Mutational analysis of a minibinder against a Dyadobacter Hsp90 ATPase activator homologue

The target is the Activator of Hsp90 ATPase homologue 1/2-like C-terminal domain-containing protein from Dyadobacter, possibly represented by a single domain.

Target sequence: MARKLVQKSISINASAERIWRVITEAQYNVVWLAALGRRKIAQTDWQEGSKAVFVDDAQTGLITRIRVARPFEKIRMQNVGMITNGVEDYESDDAKESREFFEQYLLTPEDGSVRMRVEVTVEDDFCNEVSACWANALEVIKELAESQAPDGMC

Starting binder, 64 residues: GPQIYLDMMKNMEKMRQKAKKKFKEEMKAAGKEDDDSEEGKKAEREYVKVRMMRLLNINLMNLP

The predicted pose of the binder on its target:
């Protein structure tokens, strides 16, 4: 299966801490995940080494491992299996092939702002479409992060 | 807003059309060009469904 790496970034006028909340907190992430067609919730503590299970209402989705978690800086998730109607699958050919796929977010300071970069493994045939969806999702992340954030509340 | 949802739906439809094109290419390579019968149409629909489900599961997307 041919694979490509989608890389997109956006400059965000918010603290890395604020952006981290937008990425990891359900009240925010459900909004920008919709731009990717993702009607799933994350069941994870967002800690390095933990599982992160992304499931819909039917308990169907993806099982990942958080390989890197540096708060306010980096998250890297590697696919390790799939879950279907609550049944975990680590050993099928599809599950094993999924291990070649990852999703990574990077936050880098830029002279008064923060650049968020996403890196996502995609099947070669669908690279352009997934890239366009991520460009839109990044715009939504930016909008959420720059909206009335409580970070500096007095 | 609604435009982002519409853009997502448009991109998923483009992916679906690419899967249909891939099916036709595989049939041609196997010497089995398009069969416009109901059996041929059903085979295309099942192939596209399976390919879309694999893509969506790996990238955490849902079928619309």
């Amino acid at each position: 299966m041919a694979r490509k790496l989608v890389q997109k970034s956006i400059s965000i006028n918010a603290s890395a801490e604020r952006i981290w909340r937008v990425i990891t907190e359900a009240q925010y992430n459900v909004v920008w995940l919709a731009a990717l067609g993702r009607r799933k919730i994350a069941q994870t503590d967002w800690q390095e080494g933990s599982k992160a299970v992304f499931v819909d209402d039917a308990q169907t989705g993806l099982i990942t491992r958080i390989r890197v978690a540096r708060p306010f800086e980096k998250i890297r998730m590697q696919n390790v299996g799939m879950i279907t109607n609550g049944v975990e699958d680590y050993e099928s050919d599809d599950a094993k092939e999924s291990r070649e796929f990852f999703e990574q977010y990077l936050l880098t300071p830029e002279d008064g702002s923060v650049r968020m970069r996403v890196e996502v493994t995609v099947e070669d045939d669908f690279c352009n479409e997934v890239s366009a969806c991520w460009a839109n999702a990044l715009e939504v992340i930016k909008e959420l992060a720059e909206s009335q954030a409580p970070d500096g509340m007095c | 807003g609604p435009q982002i949802y519409l853009d997502m739906m448009k991109n998923m439809e483009k992916m679906r059309q690419k899967a249909k094109k891939k099916f036709k290419e595989e049939m041609k390579a196997a010497g089995k060009e398009d069969d416009d019968s109901e059996e041929g149409k059903k085979a295309e629909r099942e192939y596209v469904k399976v390919r879309m489900m694999r893509l969506l599961n790996i990238n955490l997307m849902n079928l619309p």

The site combines an acidic surface (target Asp94, Glu97, Glu123, Asp125 and Glu129), hydrophobic side chains (target Phe54, Leu62, Phe101 and Phe126) and a basic loop around target Arg38. The starting binder meets it with two helices and a C-terminal loop. All structures and outcomes here are computed predictions, untested by experiment.

Each trial mutates the reference, meaning the best design so far, and is compared with it. Mutated residues always belong to the binder.

Trial 1. Lysine goes in place of Met15 in helix 1, and leucine in place of Arg51 in helix 2. Met15 rests against target Phe126 and Glu129, while Arg51 touches the same ring and forms salt bridges with target Glu123 and Asp125. In summary, the pair is a large predicted setback. The variant has no reliable bound arrangement. Lost packing or lost charge pairing could be responsible, and the starting design remains the reference.

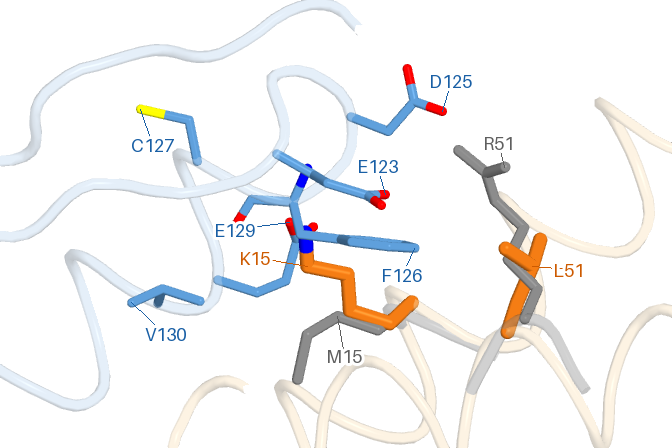
Lysine in place of Met15 and leucine in place of Arg51 are overlaid on the earlier pose near target Glu123, Phe126 and Glu129, with old side chains gray, new ones orange and target residues blue. Each close-up shows one of several predicted models, with close polar atoms joined by dashes; the description keeps to bonds found in a majority of the models.

Trial 2. Glutamate goes in place of Lys22, a helix 1 residue that only grazes target Asp125. With this mutation, the binder is expected to bind much less tightly, and it cannot be placed with confidence. So faint a contact hardly explains the size of the loss, although reversing a charge beside an acidic surface may cause repulsion.

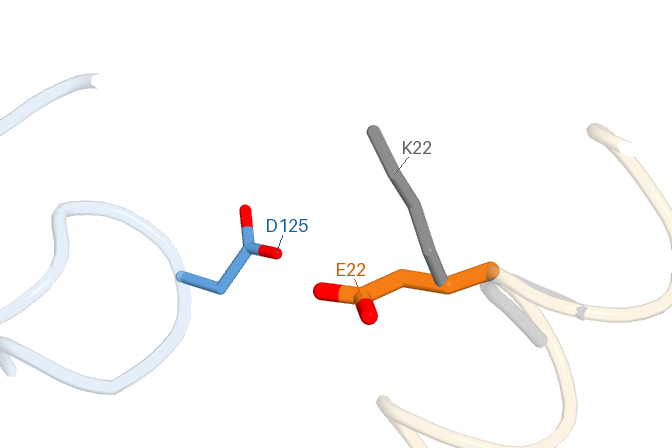
Glutamate in place of Lys22 is overlaid on the earlier pose beside target Asp125.

Trial 3. Helix 1 receives tyrosine in place of Lys18, which hydrogen-bonds to the backbone of target Asp125 and lies along target Glu129 in a salt bridge. In the model, the mutation seems strongly unfavorable to binding. No dependable complex emerges, plausibly because a neutral, rigid ring cannot stand in for a flexible chain ending in a positive charge.

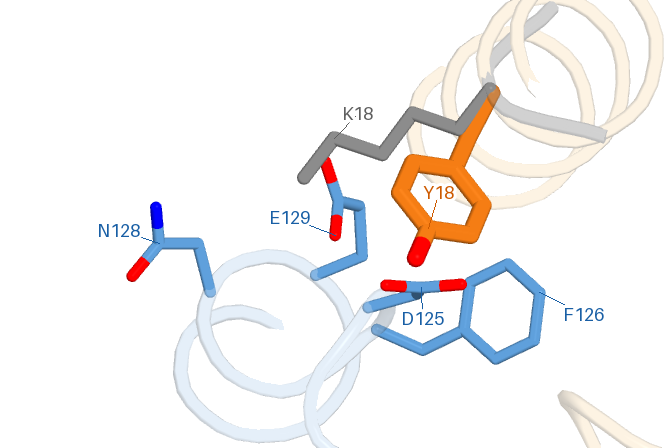
Tyrosine in place of Lys18 is overlaid on the earlier pose near target Asp125, Phe126 and Glu129.

Trial 4. The C-terminal loop takes glutamine in place of Asn62 and methionine in place of Leu63. Asn62 hydrogen-bonds to the backbone of target Gly37 and Arg39, and the Leu63 backbone also bonds to that arginine. The computed verdict is reduced binding. The new contacts are uncertain, and the old ones, which rely largely on backbone atoms, offer no clear explanation.

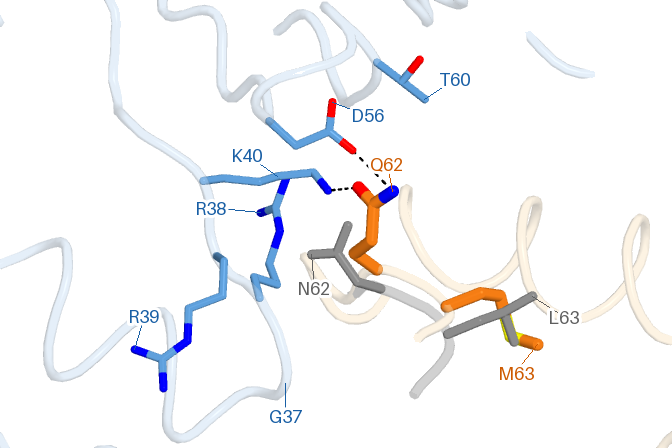
Glutamine in place of Asn62 and methionine in place of Leu63 appear with target Gly37, Arg38 and Arg39.

Trial 5. Valine goes in place of Met15, which lies against target Phe126 and Glu129, and glutamine in place of Met61, a loop residue touching target Leu36. For this pair, the model expects binding to fall, and it finds no convincing pose. Valine is shorter than methionine and less suited to a helix, while glutamine is more polar, so either may weaken hydrophobic packing.

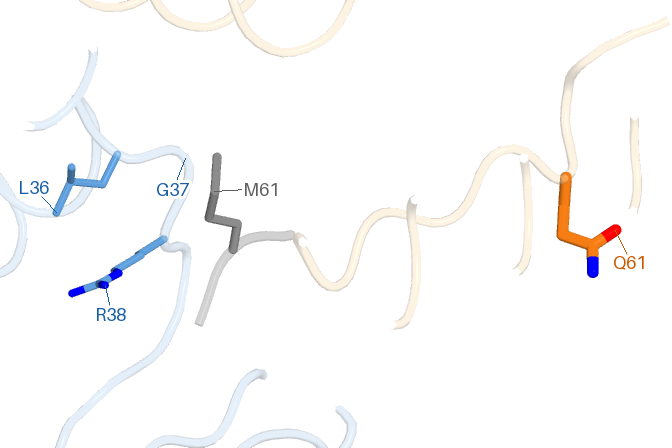
Glutamine in place of Met61 is overlaid on the earlier pose near target Leu36, Gly37 and Arg38.

Trial 6. Lysine goes in place of Arg54 in helix 2, and isoleucine in place of Leu60 in the loop. Arg54 pairs with target Asp94, Glu97 and Glu123, and Leu60 nestles among target Arg38, Phe54 and Leu62. The variant shows reduced predicted binding, with its placement unresolved. Both mutations preserve chemical class, so side-chain shape may matter at one or both positions.

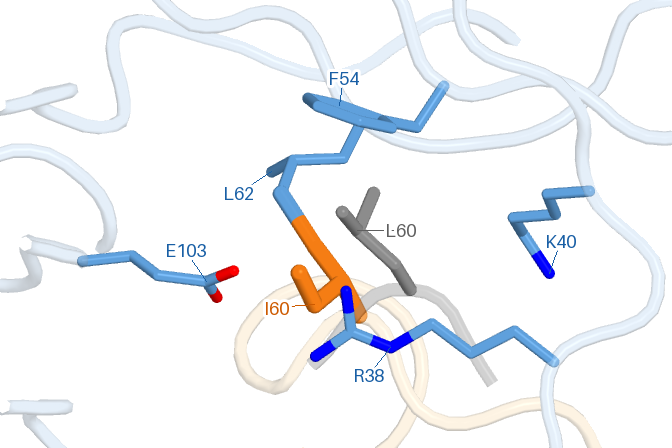
Isoleucine in place of Leu60 appears with target Arg38, Phe54 and Leu62.

Trial 7. Phenylalanine goes in place of Met15, the neighbor of target Phe126 and Glu129, and alanine in place of the terminal Pro64, which brushes target Arg39. The prediction amounts to a setback, without a trustworthy pose. Every replacement of Met15 accompanies a loss, suggesting that its flexible, nonpolar chain fits well, but none is tested alone.

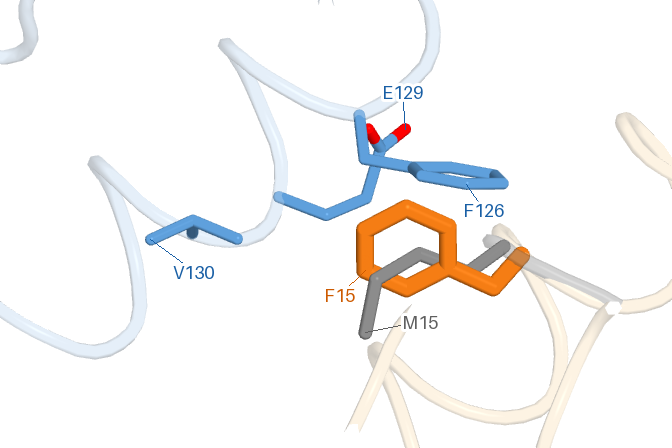
Phenylalanine in place of Met15 is overlaid on the earlier pose near target Phe126, Glu129 and Val130.

Trial 8. The loop takes methionine in place of Ile58, which contacts target Phe101 and hydrogen-bonds through its backbone to target Asn79. With methionine, the binder is expected to bind less tightly. Its position on the target is uncertain. The branched isoleucine may steady this stretch of loop better than a more mobile side chain.

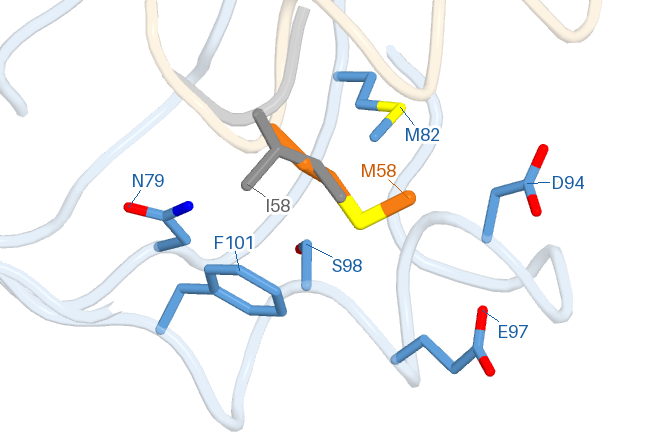
Methionine in place of Ile58 appears with target Asn79, Met82 and Phe101.

Trial 9. Helix 1 takes isoleucine in place of Met8 and asparagine in place of Lys18. Met8 covers target Ala35, Leu36 and Gly37, and Lys18 engages target Asp125 and Glu129. Placed in the reference, the pair seems unfavorable to predicted binding and yields no well-defined complex. Loss of the Lys18 salt bridge would agree with trial 3, though the change at position 8 may contribute.

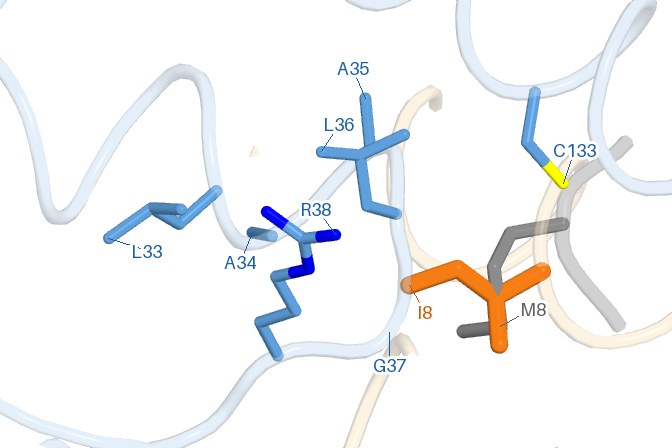
Isoleucine in place of Met8 is overlaid on the earlier pose near target Ala35, Leu36 and Gly37.

Trial 10. Aspartate goes in place of Asn62, the loop residue bonded to the backbone of target Gly37 and Arg39. The model's verdict is improved binding, and this variant becomes the reference. Asp62 itself has no persistent target contact, but the binder shifts. Its Lys22 now pairs with target Asp125, its Val50 meets target Asp94, and its Met53 meets target Gly61. Salt bridges from binder Arg51 to target Asp125 and from binder Arg54 to target Asp94 disappear, as does the bond from binder Ile58 to target Asn79. The benefit probably arises indirectly, from the new seating.

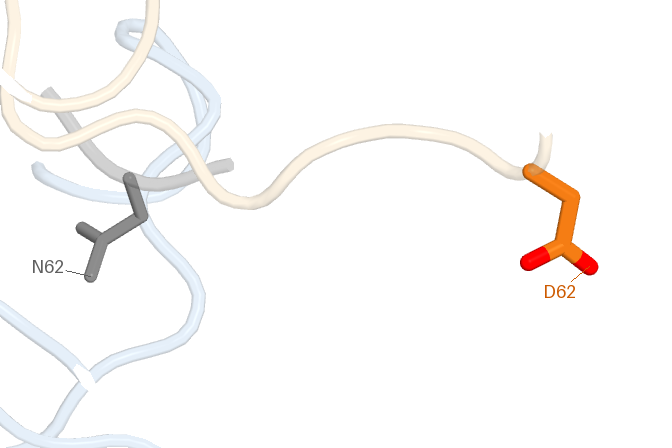
Aspartate in place of Asn62 is shown with the old binder overlaid on the new pose and no target residue near enough to draw.

Trial 11. Isoleucine goes in place of Asp7 in helix 1, and tryptophan in place of Leu56 in helix 2. Asp7 now only skims target Asn136, whereas Leu56 sits against target Val130 and Cys133 and bonds through its backbone to target Arg38. The model expects binding to fall sharply and gives no reliable pose. Tryptophan may be too bulky for this space, although its effect cannot be separated from that of losing Asp7.

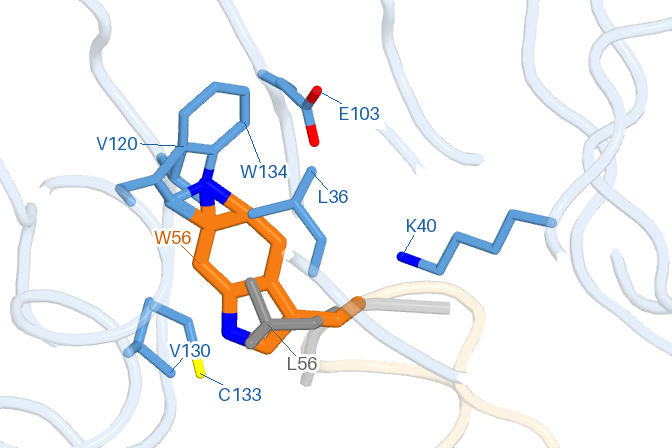
Tryptophan in place of Leu56 appears with target Val130, Cys133 and Trp134.

Trial 12. Glutamate goes in place of both Lys18 and Arg54. Lys18 contacts target Asp125, Phe126 and Glu129, while Arg54 touches target Ser98 and pairs with target Glu97 and Glu123. The variant shows greatly reduced binding in the prediction and cannot be positioned reliably. Both mutations probably turn attraction into repulsion, but their separate shares are unknown.

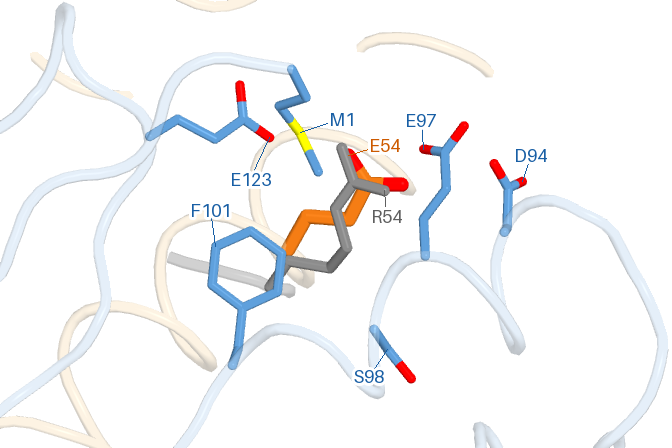
Glutamate in place of Arg54 is overlaid on the earlier pose near target Asp94, Glu97 and Glu123.

Trial 13. Asparagine goes in place of Asp7, at the margin of contact with target Asn136. In sum, this is a predicted setback, with no secure pose. The contacts do not explain it. Because the two side chains are similar in size, the negative charge may matter, perhaps within the binder itself.

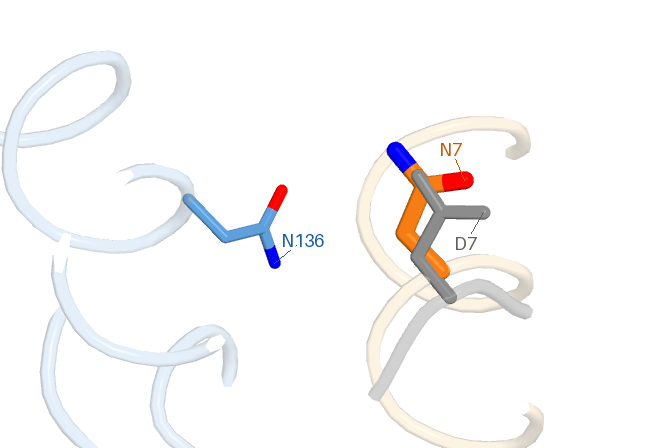
Asparagine in place of Asp7 appears beside target Asn136.

Trial 14. Helix 1 takes threonine in place of Ile4, which touches target Asn136 and Val140, and methionine in place of Asn11, which touches target Glu129 and Cys133. With both, the binder is expected to bind less tightly. It moves so that Thr4 hydrogen-bonds to target Asn136 and Met11 lies against target Phe126 and Glu129. These contacts apparently fail to make up for the packing these positions give up at target Val140 and Cys133.

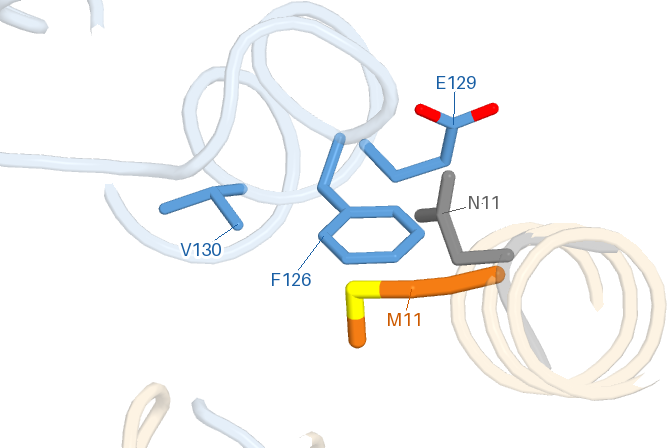
Methionine in place of Asn11 appears near target Phe126 and Glu129, with the old binder overlaid on the new pose.

Trial 15. Glutamine goes in place of Asn11, beside target Glu129 and Cys133, and tyrosine in place of Arg51, which forms a salt bridge with target Glu123. The combination seems highly unfavorable to modelled binding, and its contacts cannot be assigned. As in trial 1, a large loss accompanies removal of Arg51, which suggests a role for its charge without isolating it.

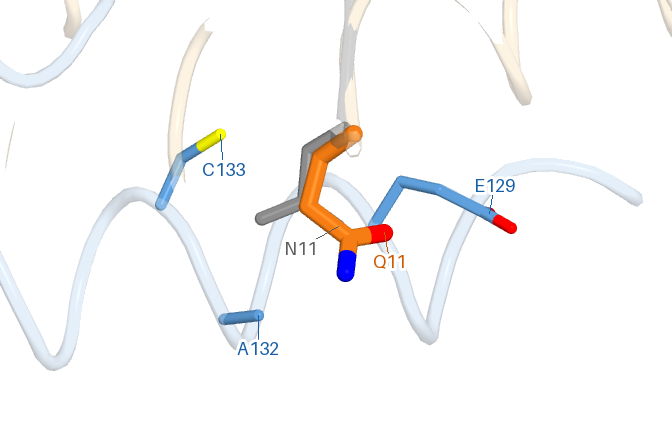
Glutamine in place of Asn11 is overlaid on the earlier pose near target Glu129, Ala132 and Cys133.

Trial 16. Helix 2 takes leucine in place of Met53 and glutamate in place of Leu55. Met53 contacts target Gly61, Leu62 and Met82, and Leu55 leans on target Phe126. The predicted verdict is improved binding, and both mutations join Asp62 in the reference. Leu53 stays against target Gly61 and Leu62. Glu55 reaches target Phe101, Glu123 and Phe126 and hydrogen-bonds to the backbone of that glutamate. The broader packing and added bond may outweigh the closeness of like charges, though Leu53 could also supply the gain.

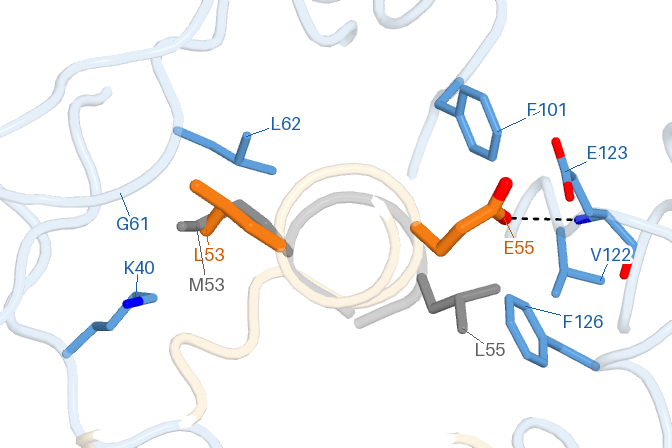
Glutamate in place of Leu55 and leucine in place of Met53 appear with target Gly61, Leu62, Phe101, Glu123 and Phe126.

Trial 17. Alanine goes in place of Leu53, which meets target Gly61 and Leu62, and proline in place of Glu55, which meets target Phe101, Glu123 and Phe126. Here the model expects binding to fall steeply. Ala53 makes no lasting contact, Pro55 retains only target Phe126, and binder Arg54 loses its packing against target Ser98. Shorter side chains probably leave the surface poorly filled, and proline may also distort helix 2.

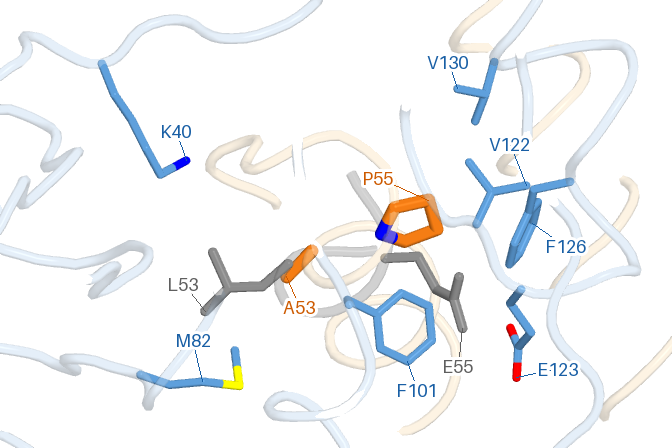
Proline in place of Glu55 and alanine in place of Leu53 appear with target Met82, Phe101, Glu123 and Phe126.

Trial 18. Aspartate goes in place of Lys14 in helix 1, and isoleucine in place of Arg54 in helix 2. Lys14 rests on target Glu129, while Arg54 touches target Ser98 and, in this reference, pairs with target Asp94, Glu97 and Glu123. The variant shows improved predicted binding and becomes the reference. Ile54 fits against target Met82, Glu97 and Ser98, and its backbone bonds to target Asn79. Binder Arg51 trades contact with target Phe126 for a salt bridge to target Glu97, and binder Leu53 reaches target Met82, while the loop loses some packing at target Arg39 and Lys40. Better nonpolar fit may outweigh the like charges that Asp14 meets at target Glu129 and binder Glu55 meets at target Glu97, but neither mutation is tested alone.

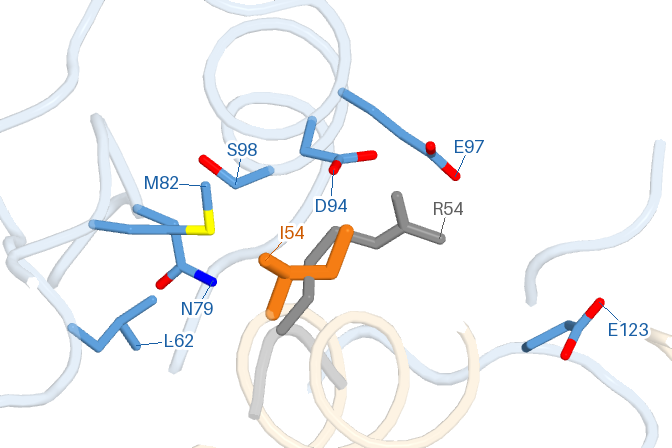
Isoleucine in place of Arg54 appears with target Asn79, Met82, Glu97 and Ser98.

Trial 19. The loop takes alanine in place of Asn57 and valine in place of Ile58. Asn57 lies among target Arg38, Phe54 and Leu62 and hydrogen-bonds to target Lys40 through both side chain and backbone. Ile58 now only brushes target Leu36, Gly37, Arg38 and Lys40. In summary, the pair is a large predicted setback, lacking a dependable pose. Truncating the well-connected Asn57 is the likelier cause, although Val58 may contribute.

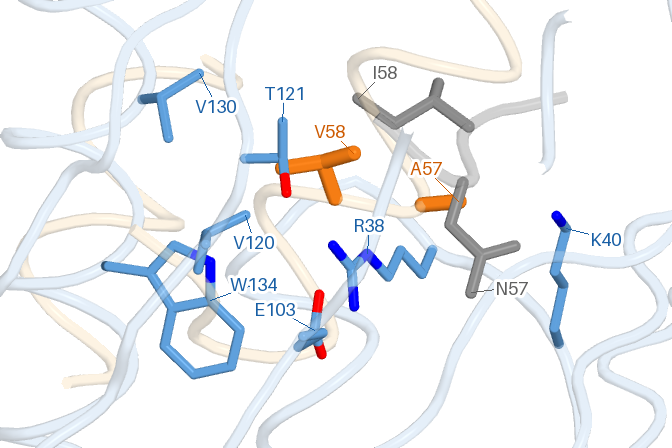
Alanine in place of Asn57 and valine in place of Ile58 are overlaid on the earlier pose near target Arg38, Lys40 and Glu103.

The best design overall is that of trial 18, carrying Asp14, Leu53, Ile54, Glu55 and Asp62. It is predicted to bind far better than the starting design, and its interface is modelled with confidence.

Final binder sequence: GPQIYLDMMKNMEDMRQKAKKKFKEEMKAAGKEDDDSEEGKKAEREYVKVRMLIELNINLMDLP

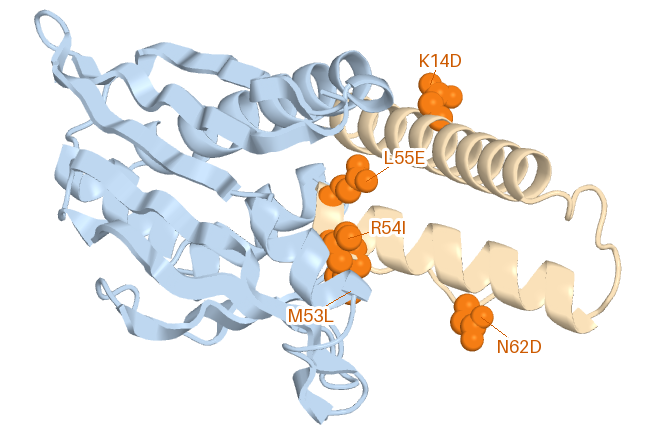
The whole final complex shows the target in pale blue, the binder in pale orange and side chains that differ from the start as orange spheres.

Along helix 1, the predictions favor lysines at binder positions 18 and 22, which pair with target Glu129 and Glu123 in the final complex. Single mutations support keeping both, and also Asp7. Paired mutations suggest, less directly, keeping nonpolar Ile4, Met8 and Met15 against target Val140, Ala35 and Phe126 respectively, with the small, polar Asn11 by target Cys133.

Along helix 2, they favor a positive Arg51 near target Glu97, aliphatic side chains at positions 53 and 54 around target Met82, a glutamate at 55 reaching target Phe101 and Phe126, and leucine at 56. In the loop, the favored design holds target Lys40 through the amides of Asn57 and Asn59, and has aspartate at 62, which appears to act indirectly.

The predictions argue against acidic residues at binder positions 18 and 22, and more tentatively against glutamate at 54, proline at 55, a bulky ring at 56 and alanine at 53 or 57. Although much of the site is acidic, the favored design is more negative than the starting one. This target therefore appears to reward a few well-placed positive charges and close packing more than positive charge overall.